# A nanobody against a restriction endonuclease

The target, a restriction endonuclease from Gammaproteobacteria: MSTNKGKDGEMRVLRLLSHIVEAEENCDVTRHTNTNTADGGADLILEHPQGLLPHLGAVASGEDNIQLPDLSDAQKVKTRIDVKTTENKLGPDVVKKFAGDIRRNPDCDGHVLMGGSDLSNQAKSDFKEIQDAQAEVGKTVVYIPNSGVENLERHYTALPKSSSGDEDLT

The starting nanobody (VHH): QVQLVESGGGLVQVGGSLRLSCVVSGSDFSKNLVGWYRQAPGKRREMVADIDPFGDAAYAGSVKGRFTISRDNAKKTSYLQMNNVKPEDTGVYYCRLLEDRLYWGQGTQVTVSS

Predicted starting complex, target first:
Amino acid sequence: MSTNKGKDGEMRVLRLLSHIVEAEENCDVTRHTNTNTADGGADLILEHPQGLLPHLGAVASGEDNIQLPDLSDAQKVKTRIDVKTTENKLGPDVVKKFAGDIRRNPDCDGHVLMGGSDLSNQAKSDFKEIQDAQAEVGKTVVYIPNSGVENLERHYTALPKSSSGDEDLT
Amino acid sequence: QVQLVESGGGLVQVGGSLRLSCVVSGSDFSKNLVGWYRQAPGKRREMVADIDPFGDAAYAGSVKGRFTISRDNAKKTSYLQMNNVKPEDTGVYYCRLLEDRLYWGQGTQVTVSS
């Protein structure tokens, strides 16, 4: 087994998304293959029922025994996922670029910044402003740190664990 | 375009072994997540195993220790070695590739006889 820095982080998220789309109904994942960023920034699109993204956010924050609402009649929407493959805090420059990417992707109803250990204090303030502004137009913006990715993996990967009352996803 | 062809399915006795193959065309393969999923009658399709481009494999708890996923990038092929099979392993086994989107094979039937 070998590792490839940067690409390991993107592949980790791709694997997670592929597990999510199999566990949840009416989901699909696509990958834009023309990204050229050195840090592994990927244009990943999750198609999913409206309402799924807050559930993923709750799982990512470590909440146990979460029940997904019935989304069988929900409108299908798109969420763009921006992956950062660092163990460090994400600073204001990252959040500023993320805000620009939101503007460049008006067909997405959700946007996720994923990665890093946390947001820096200024980045948290900037992110909340973006979150609030997007909420005013009916769009959802979420930050998921590396620990949140681990929580999602625990919930959606078929490892032996107690998650949401299930013993095993098989 | 991307195509996946599974083979190696069939009848196998409880406790026996079977090796499935998935040949991929229309993709570089070496940069893709590839996996095996299965569906028993009346049940949802479920993950069995997947393996990333770096050889990092993940398994469903029900098959861990009994099944091994591998890949041969030169042949654009993924293998699923199924050992010590159980009746619960009966189902259609699908290969899946994550490229620009998810691609599925047509499946190969595995039947474990008691």
């Amino acid at each position: 087994m070998s590792t490839n820095k940067g690409k390991d982080g993107e592949m980790r998220v791709l694997r997670l998304l592929s597990h999510i789309v199999e566990a949840e109904e009416n989901c699909d994942v696509t990958r834009h293959t023309n990204t050229n960023t050195a840090d592994g920034g990927a244009d990943l699109i999750l198609e999913h029922p409206q309402g799924l993204l807050p559930h993923l956010g709750a799982v990512a924050s470590g909440e146990d025994n979460i029940q997904l609402p019935d989304l069988s009649d929900a409108q299908k929407v798109k969420t763009r996922i921006d992956v950062k493959t660092t163990e460090n805090k994400l600073g204001p420059d990252v959040v500023k670029k993320f805000a620009g990417d939101i503007r460049r992707n008006p067909d997405c109803d959700g946007h996720v910044l994923m990665g890093g250990s946390d947001l820096s204090n200024q980045a948290k303030s900037d992110f909340k402003e973006i979150q609030d502004a997007q909420a005013e137009v009916g769009k959802t913006v979420v930050y998921i740190p590396n620990s949140g990715v681990e929580n999602l993996e625990r919930h959606y990967t078929a490892l032996p664990k107690s998650s949401s009352g299930d013993e095993d996803l098989t | 375009q991307v195509q996946l062809v599974e083979s190696g399915g069939g009848l196998v006795q409880v406790g026996g072994s079977l090796r499935l193959s998935c040949v991929v065309s229309g993709s570089d393969f070496s940069k893709n997540l590839v996996g095996w999923y299965r569906q028993a009658p009346g049940k949802r399709r479920e993950m069995v195993a997947d393996i990333d481009p770096f050889g990092d494999a993940a398994y469903a708890g029900s098959v861990k220790g009994r099944f091994t996923i591998s890949r041969d990038n030169a042949k654009k092929t993924s293998y699923l070695q199924m050992n010590n099979v159980k009746p619960e392993d009966t189902g259609v086994y699908y290969c899946r590739l994550l490229e620009d989107r998810l691609y599925w094979g047509q499946g190969t039937q595995v039947t474990v006889s008691s």

The site centers on a target helix bearing M11, L14, R15, S18, H19 and E22. It extends to the strand from D28 to R31, to loop residue D8 and to T157 on another helix. At the start, the binder's CDR2 lies over the end carrying M11 and R15, CDR3 reaches the strand, and framework residues meet E22.

All structures and outcomes here are model predictions and should not be taken as experimental results. Numbering is sequential along each chain and follows no antibody scheme. Every substitution is in the binder, and each mutant is compared with the baseline, the best design up to that point.

## The helix around target R15

Q: What does N32Q/D52Y/A58I do? In the starting binder, N32 has no stable contact, D52 rests on target M11, and A58 just brushes target R15.

A: The mutant ranks higher and becomes the baseline. Q32 hydrogen bonds to target R31, Y52 lies against target M11 and R15, and I58 meets target R15 and L159. The longer side chains may reach surface that the shorter ones miss, but no single substitution can take the credit.

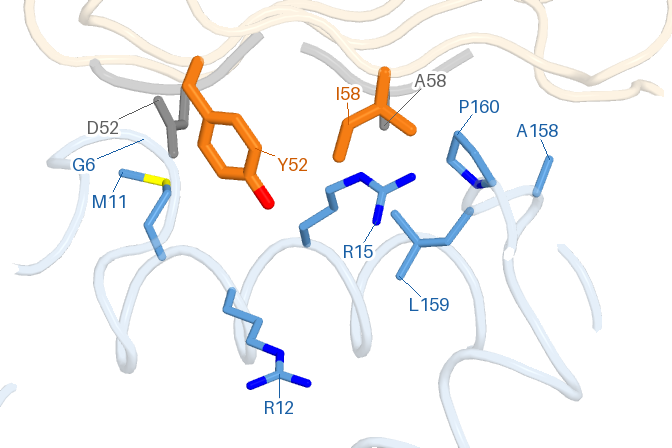
D52Y and A58I near target M11, R15 and L159, with old side chains in gray, new ones in orange and target residues in blue. These views use one predicted model apiece and draw its polar contacts as dashes; the text counts only contacts that most of the models share.

Q: How does Y59H/R96L/R101K fare? Binder R96 hydrogen bonds to target S18, while Y59 grazes target A158 and R101 grazes the target strand.

A: It ranks far lower, and the model finds no reliable way to dock it. Leucine's side chain cannot hydrogen bond to S18, which is a plausible cause, though the other substitutions may contribute.

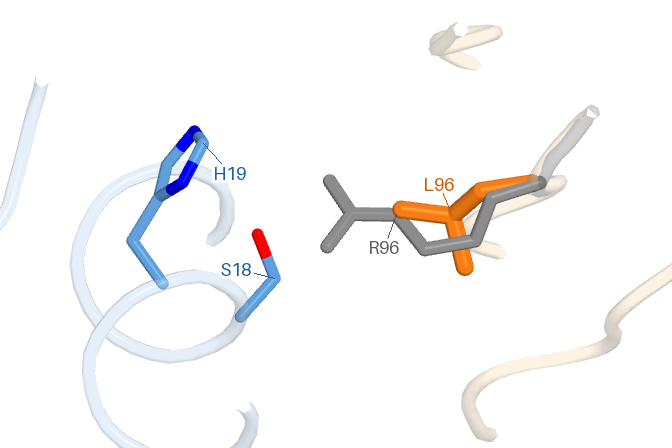
R96L overlaid on the baseline pose, with target S18 and H19.

Q: What about D50N/I58V/L98I? Binder D50 forms a salt bridge with target R15 and a hydrogen bond with H19. I58 lies on target R15 and L159, and L98 on target L14.

A: Predicted binding is much worse, with no dependable pose. Asparagine keeps aspartate's size but lacks its charge, so the lost salt bridge is a natural suspect. The two altered hydrophobic side chains could also fit less well.

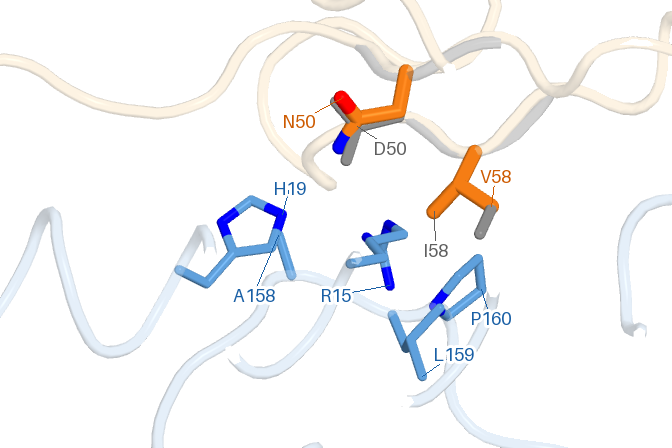
I58V and D50N overlaid on the baseline pose, with target R15, H19 and L159.

Q: What happens with Y52D alone? The binder's tyrosine sits against target M11 and R15.

A: This mutant is predicted to bind better and is the new baseline. The restored aspartate forms a salt bridge with target R15, and binder D56 regains a backbone hydrogen bond to that residue. A negative charge seems to suit this spot more than a ring does, so the earlier gain probably came from N32Q, A58I or both.

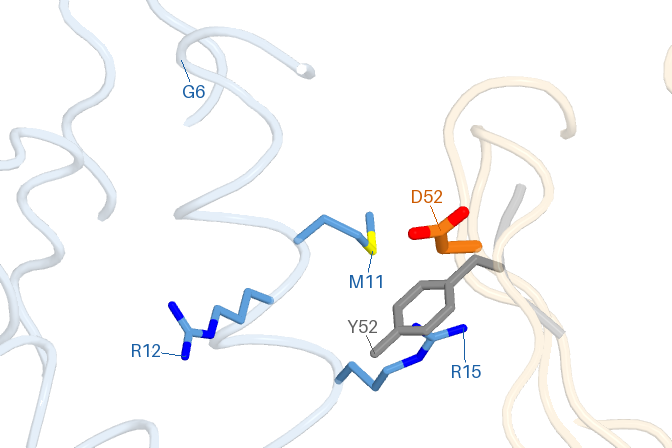
Y52D beside target M11, R12 and R15.

## From target D8 to the strand

Q: Where does I51V/F54Y/L98F rank? Binder I51 and F54 make only glancing contact, with target R15 and N4 respectively, and L98 rests on target L14.

A: It ranks higher, and all three substitutions are carried forward. Y54 lies against target D8 and hydrogen bonds to it. F98 spreads over target L14, S18 and V29, and its backbone bonds to R31. Binder L33 also reaches target L14, while V51 stays marginal. The added hydroxyl and the broad ring between helix and strand are both likely contributors, but their shares cannot be separated.

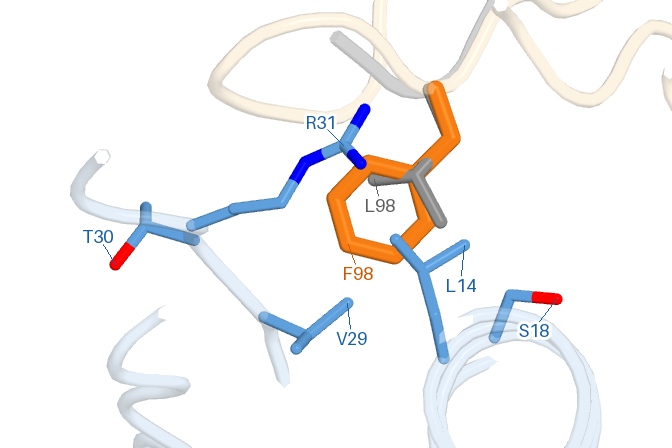
L98F among target L14, S18, V29 and R31.

Q: What does V51W change? The binder's valine has little contact with the target beyond skimming R15.

A: The mutant is predicted to bind far worse. Tryptophan also only skims R15, but the pose moves, and binder L33 leaves target L14 as D50 loses its backbone bond to target R15. Position 51 usually faces into a nanobody's fold, so the bulky ring may distort CDR2.

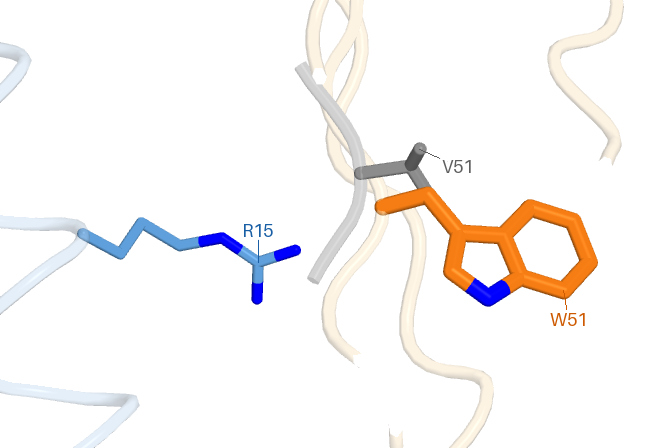
V51W near target R15.

Q: How does D50Q/R96T/R101W compare? Binder D50 bonds to target R15 and H19, R96 bonds to the side chain and backbone of target S18, and R101 brushes target V29 and T30.

A: It ranks much lower, and its placement on the target is uncertain. Glutamine cannot form a salt bridge, and threonine has far less reach than arginine. Two polar anchors are probably weakened together, which leaves the effect of W101 unknown.

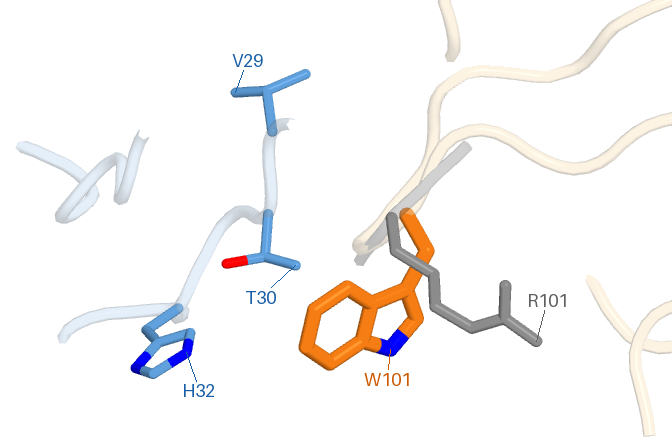
R101W overlaid on the baseline pose, with target V29, T30 and H32.

## Target S18 and its helix neighbors

Q: What is the effect of R96G by itself? The binder's arginine hydrogen bonds to both the side chain and backbone of target S18.

A: Predicted binding is far worse. Glycine keeps no stable contact, and binder L33, D50 and Y54 each lose an interaction too. New contacts elsewhere, including a salt bridge from binder R101 to target D28, do not compensate. This isolates position 96 and suggests that arginine helps seat the whole interface, although glycine may also loosen CDR3.

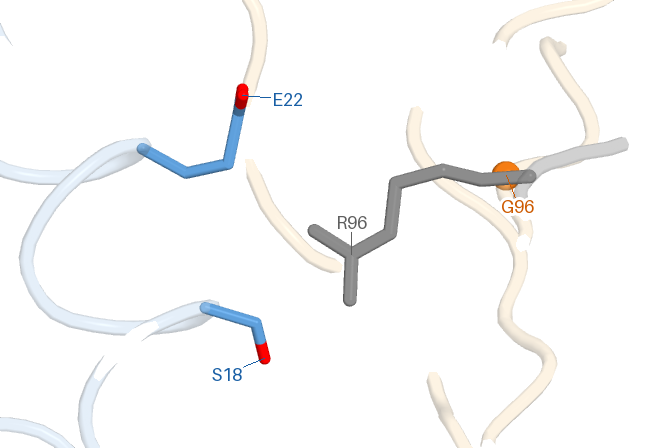
R96G with target S18 and E22.

Q: What comes of A57V? The binder's alanine lies at the fringe of target R15.

A: The mutant ranks about the same, and the baseline keeps alanine. Valine is just as peripheral, so its extra methyl groups apparently find little to touch. Added contacts from binder R44 and R96 make no clear difference.

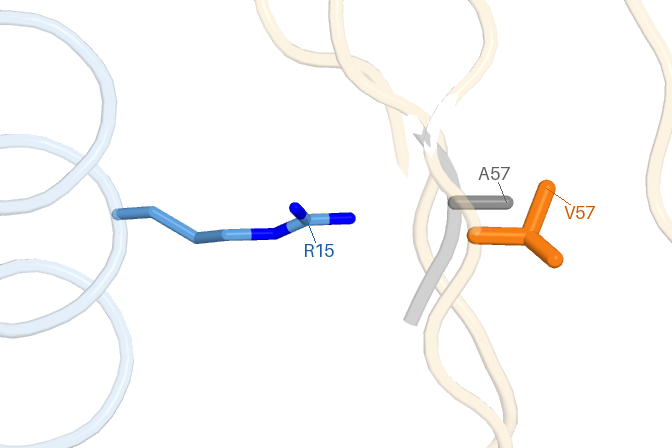
A57V near target R15.

Q: And V51I/R96Y/F98R? Binder V51 grazes target R15, R96 bonds to target S18, and F98 covers target L14, S18 and V29.

A: This one ranks far lower, and its pose shifts. Y96 merely brushes target H19. R98 touches target L14 and V29 and hydrogen bonds to S18 and the V29 backbone, but the backbone bond to R31 is gone. An arginine at 98 appears to be no replacement for one at 96, and it puts a charge on a largely nonpolar patch. I51 remains marginal and was present in earlier baselines, so it is the least likely cause.

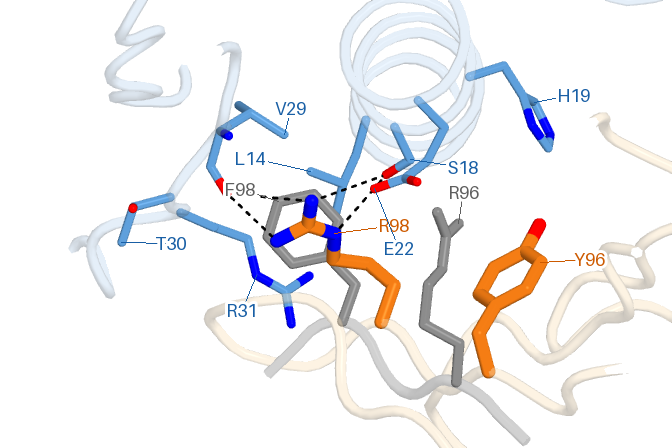
F98R and R96Y with target L14, S18, H19 and V29.

## The CDR loops across helix and strand

Q: How does L33I/F98I/L102Y do? Binder L33 rests on target L14 and R15, F98 on target L14, S18 and V29, and L102 on target V29.

A: The mutant is predicted to bind much worse and cannot be placed with confidence. All three substitutions reshape the cover over target L14 and V29. Isoleucine branches close to the backbone and is smaller than phenylalanine, so hydrophobic character without the matching shape may not be enough.

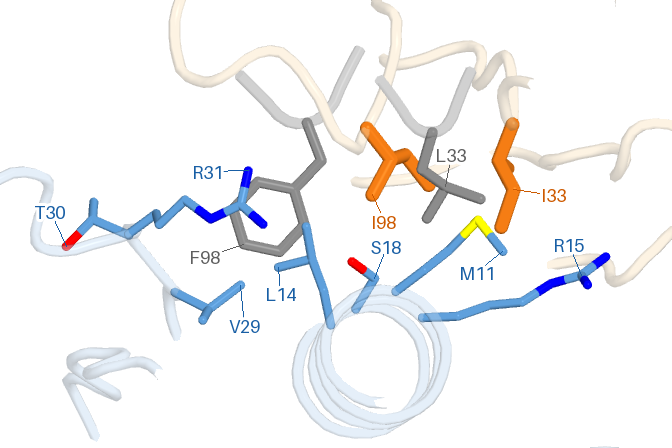
F98I and L33I with target L14, R15, S18 and V29.

Q: What does D52E/D56V/D100Y do? Binder D52 touches target M11 and pairs with R15. D56 has a backbone hydrogen bond with target R15, and D100 bonds backbone to backbone with target R31.

A: It ranks far lower. E52 keeps the salt bridge, but its longer side chain brings a negative charge near target D8, and binder Y54 no longer lies against D8. V56 loses the bond to R15. Y100 keeps its backbone bond and adds contact with target T30. Charge repulsion and a looser hold on R15 are plausible causes, though neither is tested alone.

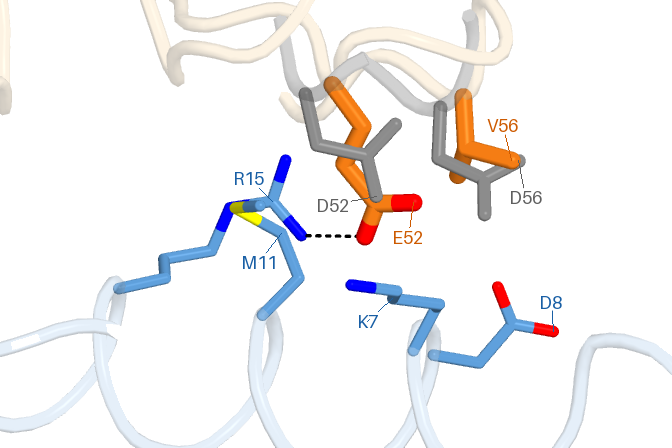
D52E and D56V with target D8, M11 and R15.

Q: Where does D50F/I58W/F98N land? Binder D50 bonds to target R15 and H19, I58 lies on target R15 and T157, and F98 spans target L14, S18 and V29.

A: It ranks far below the baseline, with no trustworthy pose. Large rings replace an acid and a compact side chain beside target R15, while a small amide replaces the ring over target L14. Any of these could spoil the fit.

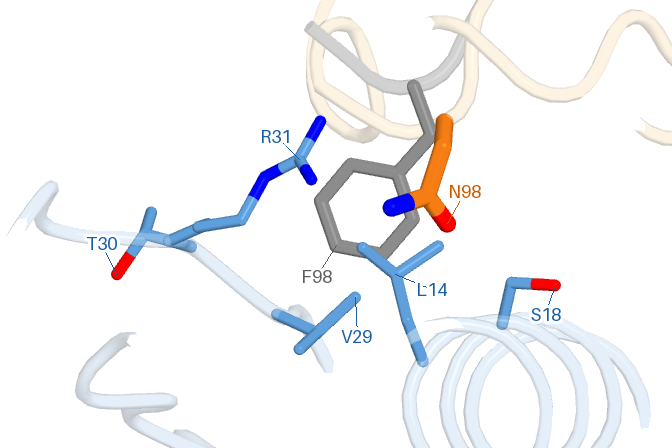
F98N overlaid on the baseline pose, with target L14, S18 and V29.

Q: What follows from L33Y/V51P/Y54F? Binder L33 contacts target L14 and R15, V51 skims R15, and Y54 lies against target D8 and hydrogen bonds to it.

A: Predicted binding is much worse, and no convincing complex emerges. Tyrosine may crowd position 33, and proline may disrupt the strand leading into CDR2. F54 lacks the hydroxyl, but earlier baselines dock with it, so that loss alone seems an insufficient explanation.

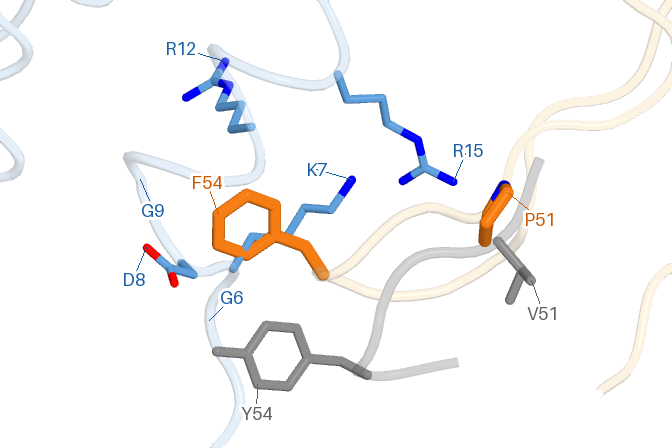
Y54F and V51P overlaid on the baseline pose, with target D8, R12 and R15.

Q: What about F98Q alone? The binder's phenylalanine covers target L14, S18 and V29, and its backbone bonds to target R31.

A: The mutant ranks much lower. Glutamine retains only the L14 contact, and binder L33, D50 and Y54 each lose an interaction. A flexible polar side chain probably cannot fill the space between helix and strand as the ring does.

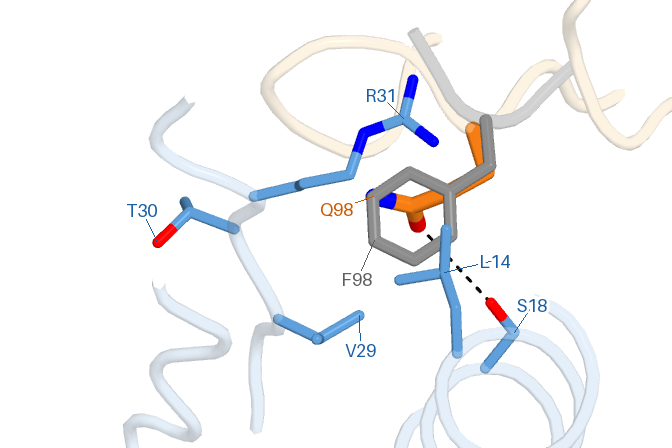
F98Q among target L14, S18, V29 and R31.

## The whole interface

The best design carries N32Q/I51V/F54Y/A58I/L98F. It is predicted to bind far better than the starting nanobody, and its modelled interface is confident.

Its sequence: QVQLVESGGGLVQVGGSLRLSCVVSGSDFSKQLVGWYRQAPGKRREMVADVDPYGDAIYAGSVKGRFTISRDNAKKTSYLQMNNVKPEDTGVYYCRLFEDRLYWGQGTQVTVSS

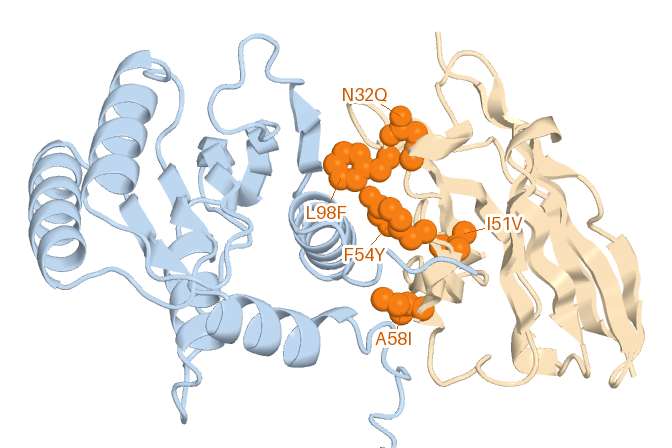
The final complex, with the target in pale blue, the binder in pale orange and side chains that differ from the start as orange spheres.

The predictions favor short acids at binder positions 50 and 52 to pair with target R15, a long hydrogen bond donor at 96 for target S18, and an aromatic ring at 98 over target L14 and V29. Single substitutions support D52, R96 and F98. The case for D50 rests on its contacts and on mutants with several changes.

Around that core, the favored design has hydrophobic L33, I58 and L102, with Y54 bonding to target D8. Binder Q32 and the CDR3 backbone hold target R31, while framework Y37, R45 and W104 meet target E22.

The models argue against a bulky residue at binder position 51, loss of the arginine at 96 and a polar side chain at 98. Less directly, they also disfavor removing the charge at 50 or extending an acid from 52 toward target D8.